Fitting an antibody to an Adineta steineri oxidoreductase domain

An aspartate on one of the target's helices faces a tyrosine and a pair of arginines from the starting antibody, with lysines farther along the same helix. The target is an NADP-dependent oxidoreductase domain-containing protein from Adineta steineri, and the binder is an antibody Fv. Every structure here, and every verdict on binding, comes from computation rather than measurement.

The target sequence: MSLLNYREAEQILQICSKYGLGFTPYSPLAGGWLTGKYQRDVNYEPGSRMTLRPEPYENYVQHQNSIFDGLNSMKKISKKRFGDISMAGLSLAWLLSDCRITGIVIGPRKPEHLKPIEEALNIHLNETDRLDLANLFPVL

The starting Fv: VH: EVQLQQSGPVLVKPGASVKISCKASGYDFTVFYMHWVRQSNGKSLEWIGRIDPDDGKTSYKHNFKDKASLTVDKSSSTAYMELHSLTSEDSAVYYCARSPLYYWGQGTTLTVSS VL: QAVVTQESALTTSPGETVTLTCRSSTGAGAGGYSANWVQEKPDHLFTGLIAGTSSRLPGVPARFSGSLIGDKAALTITGAQTEDEAIYFCALRYSSHYVFGGGTKLTVL

The predicted pose of the binder on its target:
Amino acid sequence: MSLLNYREAEQILQICSKYGLGFTPYSPLAGGWLTGKYQRDVNYEPGSRMTLRPEPYENYVQHQNSIFDGLNSMKKISKKRFGDISMAGLSLAWLLSDCRITGIVIGPRKPEHLKPIEEALNIHLNETDRLDLANLFPVL
Amino acid sequence: EVQLQQSGPVLVKPGASVKISCKASGYDFTVFYMHWVRQSNGKSLEWIGRIDPDDGKTSYKHNFKDKASLTVDKSSSTAYMELHSLTSEDSAVYYCARSPLYYWGQGTTLTVSS
Amino acid sequence: QAVVTQESALTTSPGETVTLTCRSSTGAGAGGYSANWVQEKPDHLFTGLIAGTSSRLPGVPARFSGSLIGDKAALTITGAQTEDEAIYFCALRYSSHYVFGGGTKLTVL
């Protein structure tokens, strides 16, 4: 579950809430698409998710212009409201601000991948922030 | 409530230029792209272009690249479209729309008449 | 150069399910392009309904849904209401630009 596909999880979240079950999403950064590491008209860097195991995320390539537009607006929200935190940090914060989510599965491969987690834990999203972020990315 | 308030109807002669305004309220003007669309007689819609209100970067449909100039004034939360070298074929209703084409202005009727 | 094609008119009745379609002349409605759906009501009242092919925008009634059906983008109204009588435009994203269809006039009798 991420900002790119959260609408698919809505039925599951309602079921989990009804039966008192926790929900722990995976791929909170959409295979790196929500980190800002992929750029418009630039080859993927070696070692990125799209060079190692792209198959779960290949549909984002065909919608990449909408994703990049969303990231552009998201960066502005970060700068204006949250002190210019990373796109990864803001994406994690968005997930953690949903009270139905009990935790998130992350896959840090390097020490610098922990910084977005620290950023996410140090900010608070209000309802306006959550709606603005959610509406940046048309469902894929 | 998000509102996009456009300037009033315009009647001009061929060869003129006009500037249409779109004043935004109810949201953070610099966060979202502003799109411009026109509706000609016969109900067709044409996407003209968009502007990033934060840095002023524009993107245009090829056939509007020399026809339209998009600008913004951040201090007044207002987007502008200037239309150049007008002909009767430019007579249409022009709309601003906030990304992703969700909120629309009320439209500005442009009549180019000899 | 792409042309986006929609039905020119459709008629339905209150409570019926109706599906509007949108196809690109360059093919590949199914996963080839992101589609937006926009409603025009009388007096030039435009409102976005669907973005990203299937995303209902905030405040849009749940009876509106977007999908892909074969090589076409589709807008489905499940349980049409008289206030749904309008013109519906599809917009397909081509790189950084949009191309609109000719619009479908929906009549609800």

Numbering runs sequentially along each chain. Antibody residues carry VH or VL, and all others belong to the target, including that aspartate, Asp69. The starting Fv is the current lead as we begin.

The first design makes the edit VH Asp28→Leu in CDR-H1, where the aspartate rests against Lys80. It is predicted to bind much more weakly, and no reliable binding geometry emerges. Leucine is similar in size but uncharged, so this lysine-bearing patch probably prefers an acid.

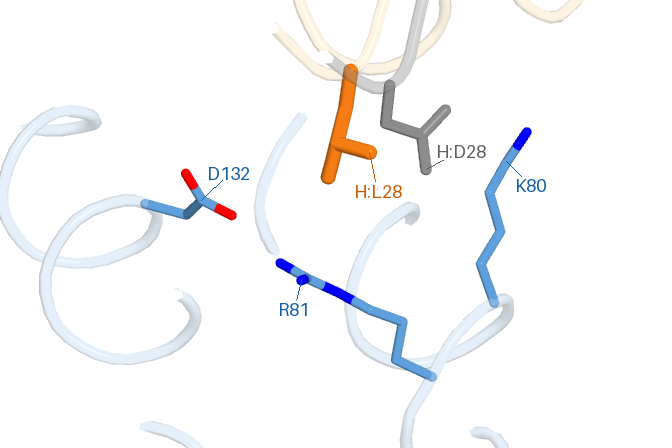
VH Asp28→Leu near Lys80, Arg81 and Asp132, with the old side chain gray, the new one orange and target residues blue. The close-ups each come from a single predicted structure, whose polar contacts are dashed; the discussion ignores those that don't recur across predictions.

VL Ser55→Asn changes a CDR-L2 serine that lies against Arg7. The modelled interaction gets stronger, and this design becomes the current lead. The asparagine hydrogen-bonds to Tyr6 and Asn135, likely because its amide reaches farther than a hydroxyl. Elsewhere, VH Tyr33 gains a hydrogen bond to Asp69 and the VL Ser95 backbone gains one to Ser66, while VH Thr30 loses its bond to Lys80.

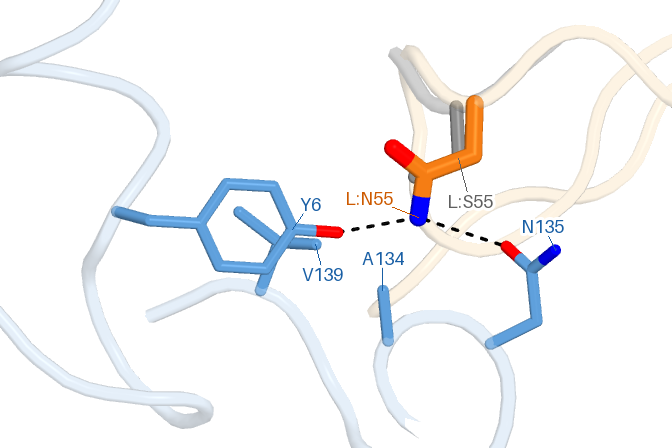
VL Ser55→Asn beside Tyr6, Ala134, Asn135 and Val139, with the old binder overlaid on the new pose.

At the same position, VL Asn55→Phe puts a ring in place of the amide bonded to Tyr6 and Asn135. Predicted binding weakens. The ring settles against Arg7 and Pro138, the antibody shifts, and the recently gained bonds to Asp69 and Ser66 disappear. The added packing apparently cannot repay the lost polar contacts.

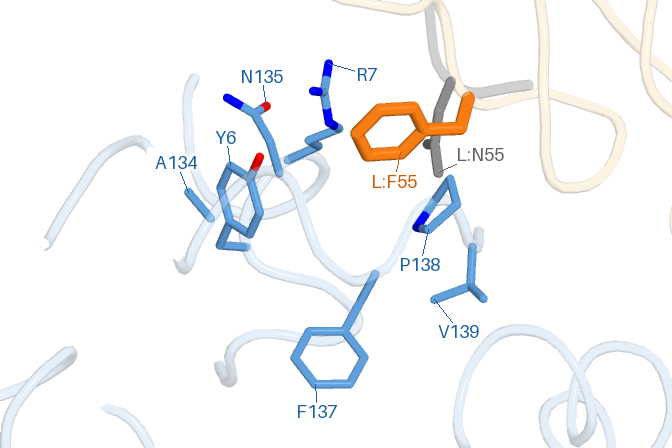
VL Asn55→Phe near Tyr6, Arg7, Asn135 and Pro138, with the old binder overlaid on the new pose.

In CDR-H2, VH Asp54→Phe replaces an aspartate that leans on Lys76. The modelled interaction gets far weaker, leaving no trustworthy pose to inspect. Losing a negative charge beside the lysine could explain it, as could the ring's bulk.

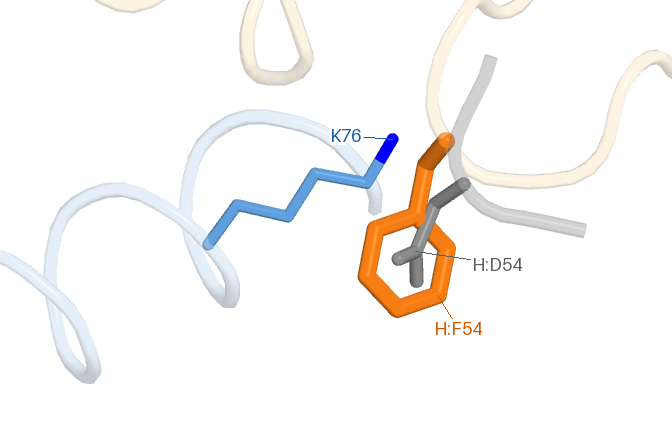
VH Asp54→Phe next to Lys76.

Next comes VH Tyr33→Arg, at the CDR-H1 tyrosine that lies against Asp69 and hydrogen-bonds to it and Asn72. This design is predicted to bind much more weakly, and its placement on the target is uncertain. Asp69 already forms salt bridges with VH Arg50 and VL Arg93, so another arginine may crowd positive charge together while giving up the ring's fit.

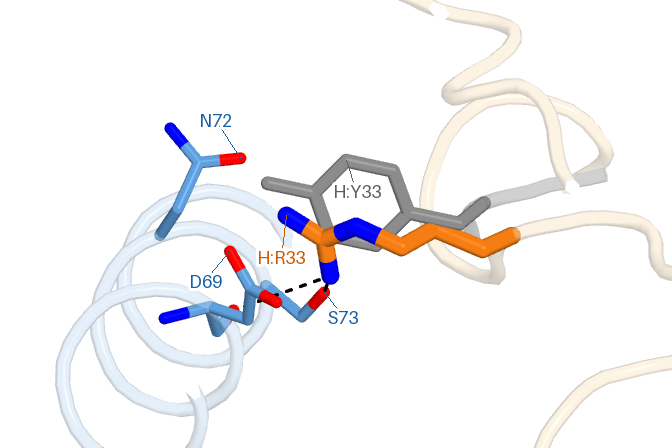
VH Tyr33→Arg among Asp69, Asn72 and Ser73.

VH Tyr33→Phe removes only the hydroxyl that bonds to Asp69 and Asn72. The modelled interaction gets weaker. The ring still touches Asp69, but those hydrogen bonds are gone, which suggests that the hydroxyl matters in its own right. Nearby, Lys80 trades a salt bridge with VH Asp28 for a hydrogen bond with VH Thr30.

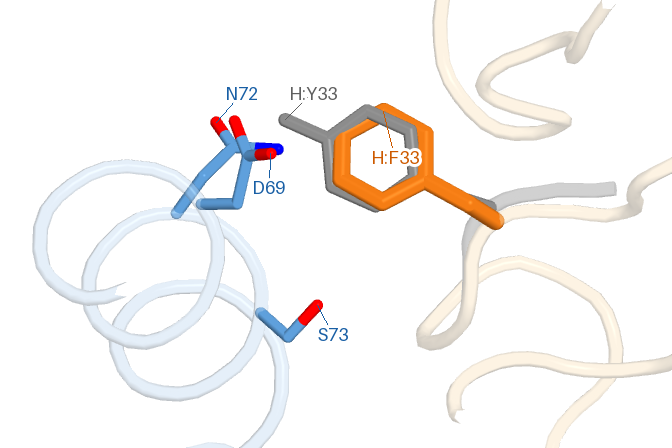
VH Tyr33→Phe alongside Asp69, Asn72 and Ser73.

VH Thr30→Val alters a CDR-H1 residue whose backbone hydrogen-bonds to Lys76. Predicted binding is about the same, so the current lead stays. Valine keeps that bond, although the VH Asp28 salt bridge to Lys80 drops out. A backbone contact probably has little need of threonine's hydroxyl.

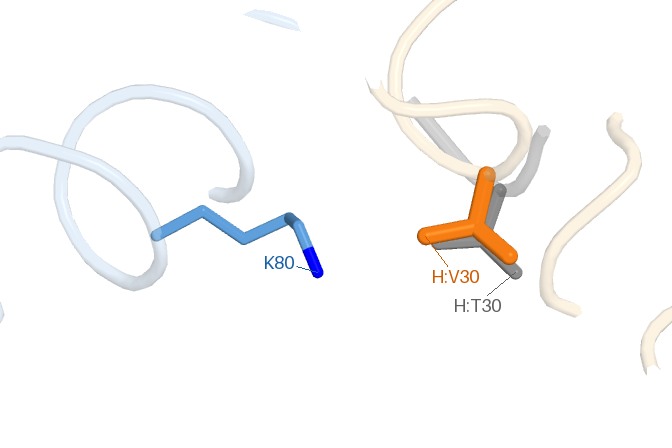
VH Thr30→Val near Lys80.

Back in CDR-L2, VL Asn55→Gly removes the side chain that bonds to Tyr6 and Asn135. The design is predicted to bind more weakly. Glycine only grazes Val139, and the VH Asp28 bridge to Lys80 is again lost. With serine, phenylalanine and glycine all trailing asparagine, the amide's hydrogen bonds look like the useful feature.

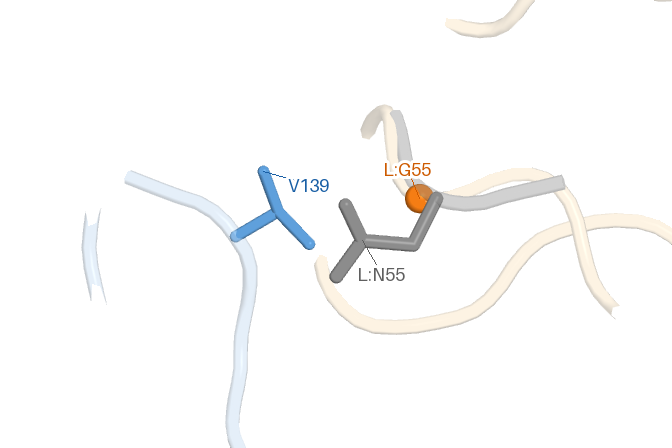
VL Asn55→Gly near Val139, with the old binder overlaid on the new pose.

VL Ser34→Asn lengthens a CDR-L1 residue that just brushes Val139. The modelled interaction gets much stronger, and this design takes over as the current lead. The asparagine hydrogen-bonds to Ser66, while the VL Ser95 backbone lets go of it. The backbones of VL Ala28 and VL Ala30 now bond to Gln62, and VH Asp28 moves its salt bridge from Lys80 to Arg81. The amide may anchor CDR-L1 so that more of the loop meets the target.

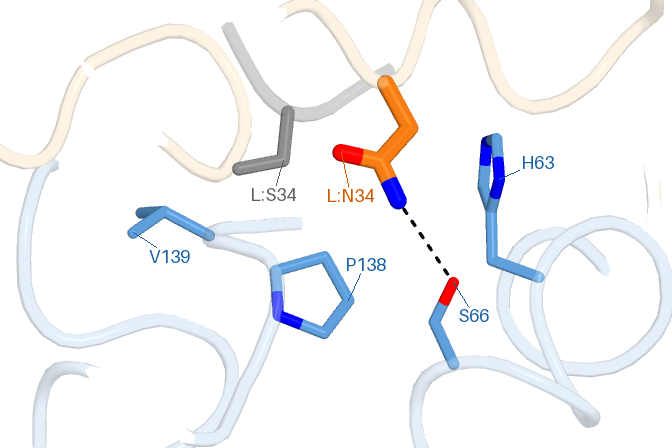
VL Ser34→Asn among His63, Ser66, Pro138 and Val139.

With VL Asn34→Phe, the amide bonded to Ser66 gives way to a ring. Predicted binding falls sharply. Phenylalanine contacts Pro138 instead, and the losses include the VL Ala28 bond to Gln62 and the VH Asp28 bridge to Arg81. This fits the idea that a compact polar anchor here helps seat the wider interface.

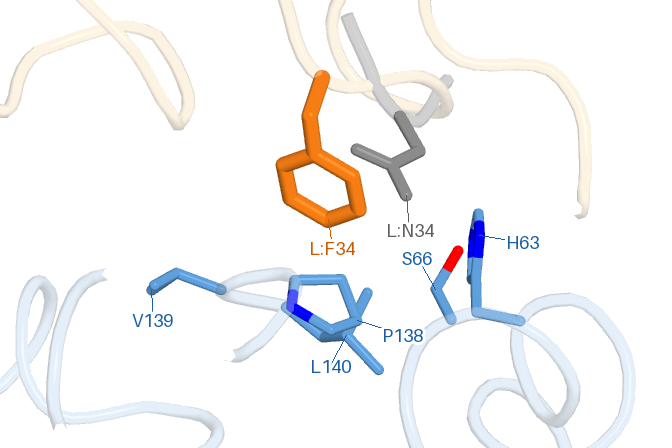
VL Asn34→Phe among His63, Ser66, Pro138, Val139 and Leu140.

VL Ala30→Gln enlarges a CDR-L1 residue that reaches Gln62 through a backbone hydrogen bond. The modelled interaction is essentially unchanged, and the alanine stays. Glutamine keeps the bond and adds no contact, so its side chain likely has little to do.

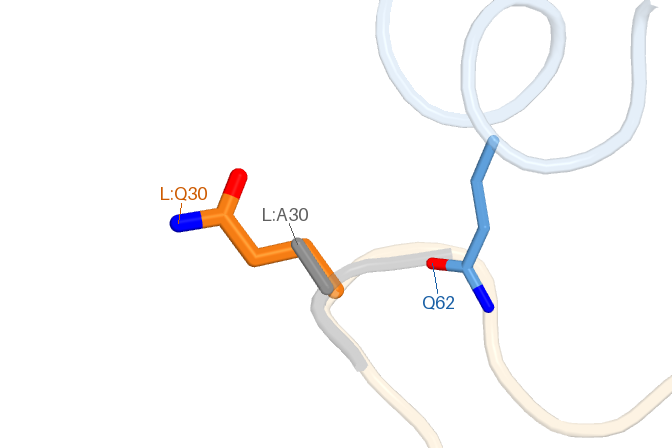
VL Ala30→Gln beside Gln62.

One step along, VL Gly31→Leu adds a side chain where the backbone bonds to Gln62 and His63. This design is predicted to bind more weakly. Those bonds vanish, leaving only a light touch on His63. Glycine probably permits a close approach or a backbone shape that leucine cannot match.

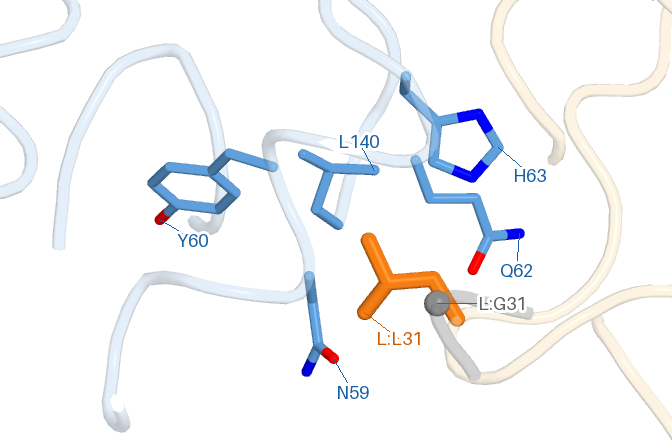
VL Gly31→Leu near Asn59, Tyr60, Gln62, His63 and Leu140.

VH Asp28→Glu extends the acid that rests on Lys80 and now pairs with Arg81. Predicted binding holds steady, and the aspartate is retained. Glutamate makes the same contacts. Set beside the leucine result, this suggests that charge matters more than length.

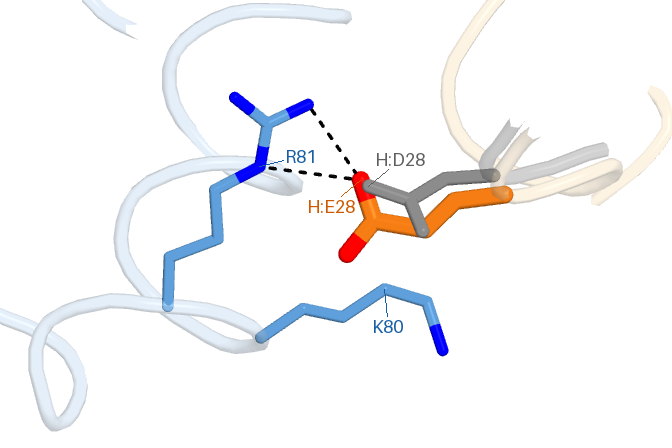
VH Asp28→Glu beside Lys80 and Arg81.

VH Val31→Gln changes a CDR-H1 valine that nestles against Lys76, Ile77 and Lys80 while its backbone bonds to Ser73. The modelled interaction gets far weaker. The antibody adopts a different pose, with glutamine merely skimming Lys76, Lys79 and Lys80. A longer, polar side chain seems ill suited to a niche lined by isoleucine and the hydrocarbon stems of lysines.

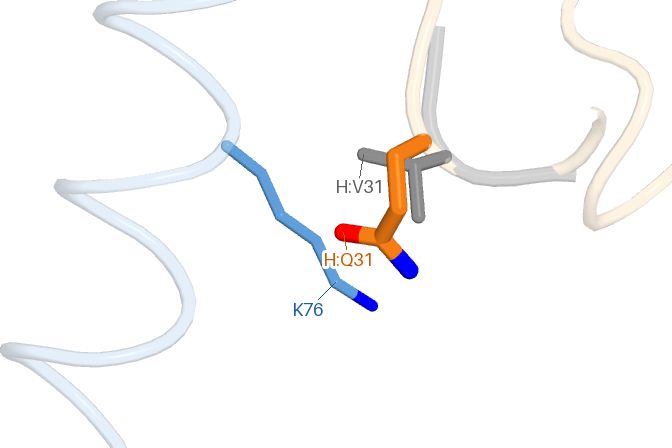
VH Val31→Gln near Lys76, with the old binder overlaid on the new pose.

The best design overall carries VL Ser55→Asn and VL Ser34→Asn. It is predicted to bind much more tightly than the start, with a confidently modelled interface in which VL Asn55 keeps its bond to Tyr6, though not to Asn135.

The final Fv: VH: EVQLQQSGPVLVKPGASVKISCKASGYDFTVFYMHWVRQSNGKSLEWIGRIDPDDGKTSYKHNFKDKASLTVDKSSSTAYMELHSLTSEDSAVYYCARSPLYYWGQGTTLTVSS VL: QAVVTQESALTTSPGETVTLTCRSSTGAGAGGYNANWVQEKPDHLFTGLIAGTSNRLPGVPARFSGSLIGDKAALTITGAQTEDEAIYFCALRYSSHYVFGGGTKLTVL

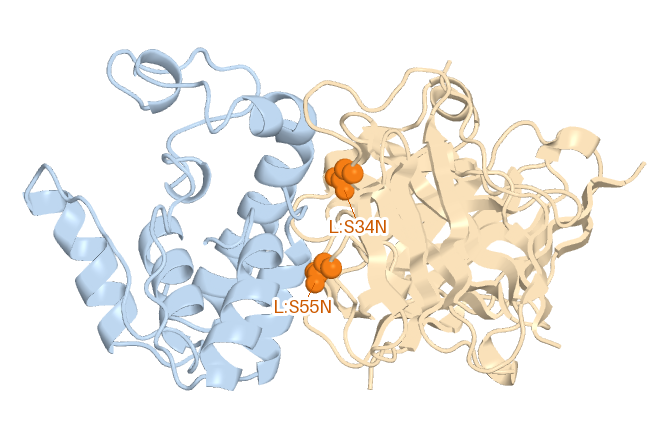
The final complex, with the target pale blue, the binder pale orange and the side chains changed from the start as orange spheres.

On VH, the predictions favor an acid at position 28 facing Lys80 and Arg81, a compact hydrophobic valine at 31 against Ile77, and aspartate over phenylalanine at 54 beside Lys76. They favor tyrosine, hydroxyl included, at 33 for Asp69 and Asn72. The salt bridges from VH Arg50 and VL Arg93 to Asp69, and from VH Asp52 to Lys76, appear in both the starting and final models but are untested by edits.

On VL, they favor asparagine at 34 for Ser66, asparagine at 55 for Tyr6, and glycine at 31 so the backbone can meet Gln62 and His63. VH position 30 and VL position 30 bond through their backbones and tolerate the edits tried. The predictions argue against trading polar contacts for greasy side chains, adding another arginine beside Asp69, or enlarging the residues that sit closest against the target.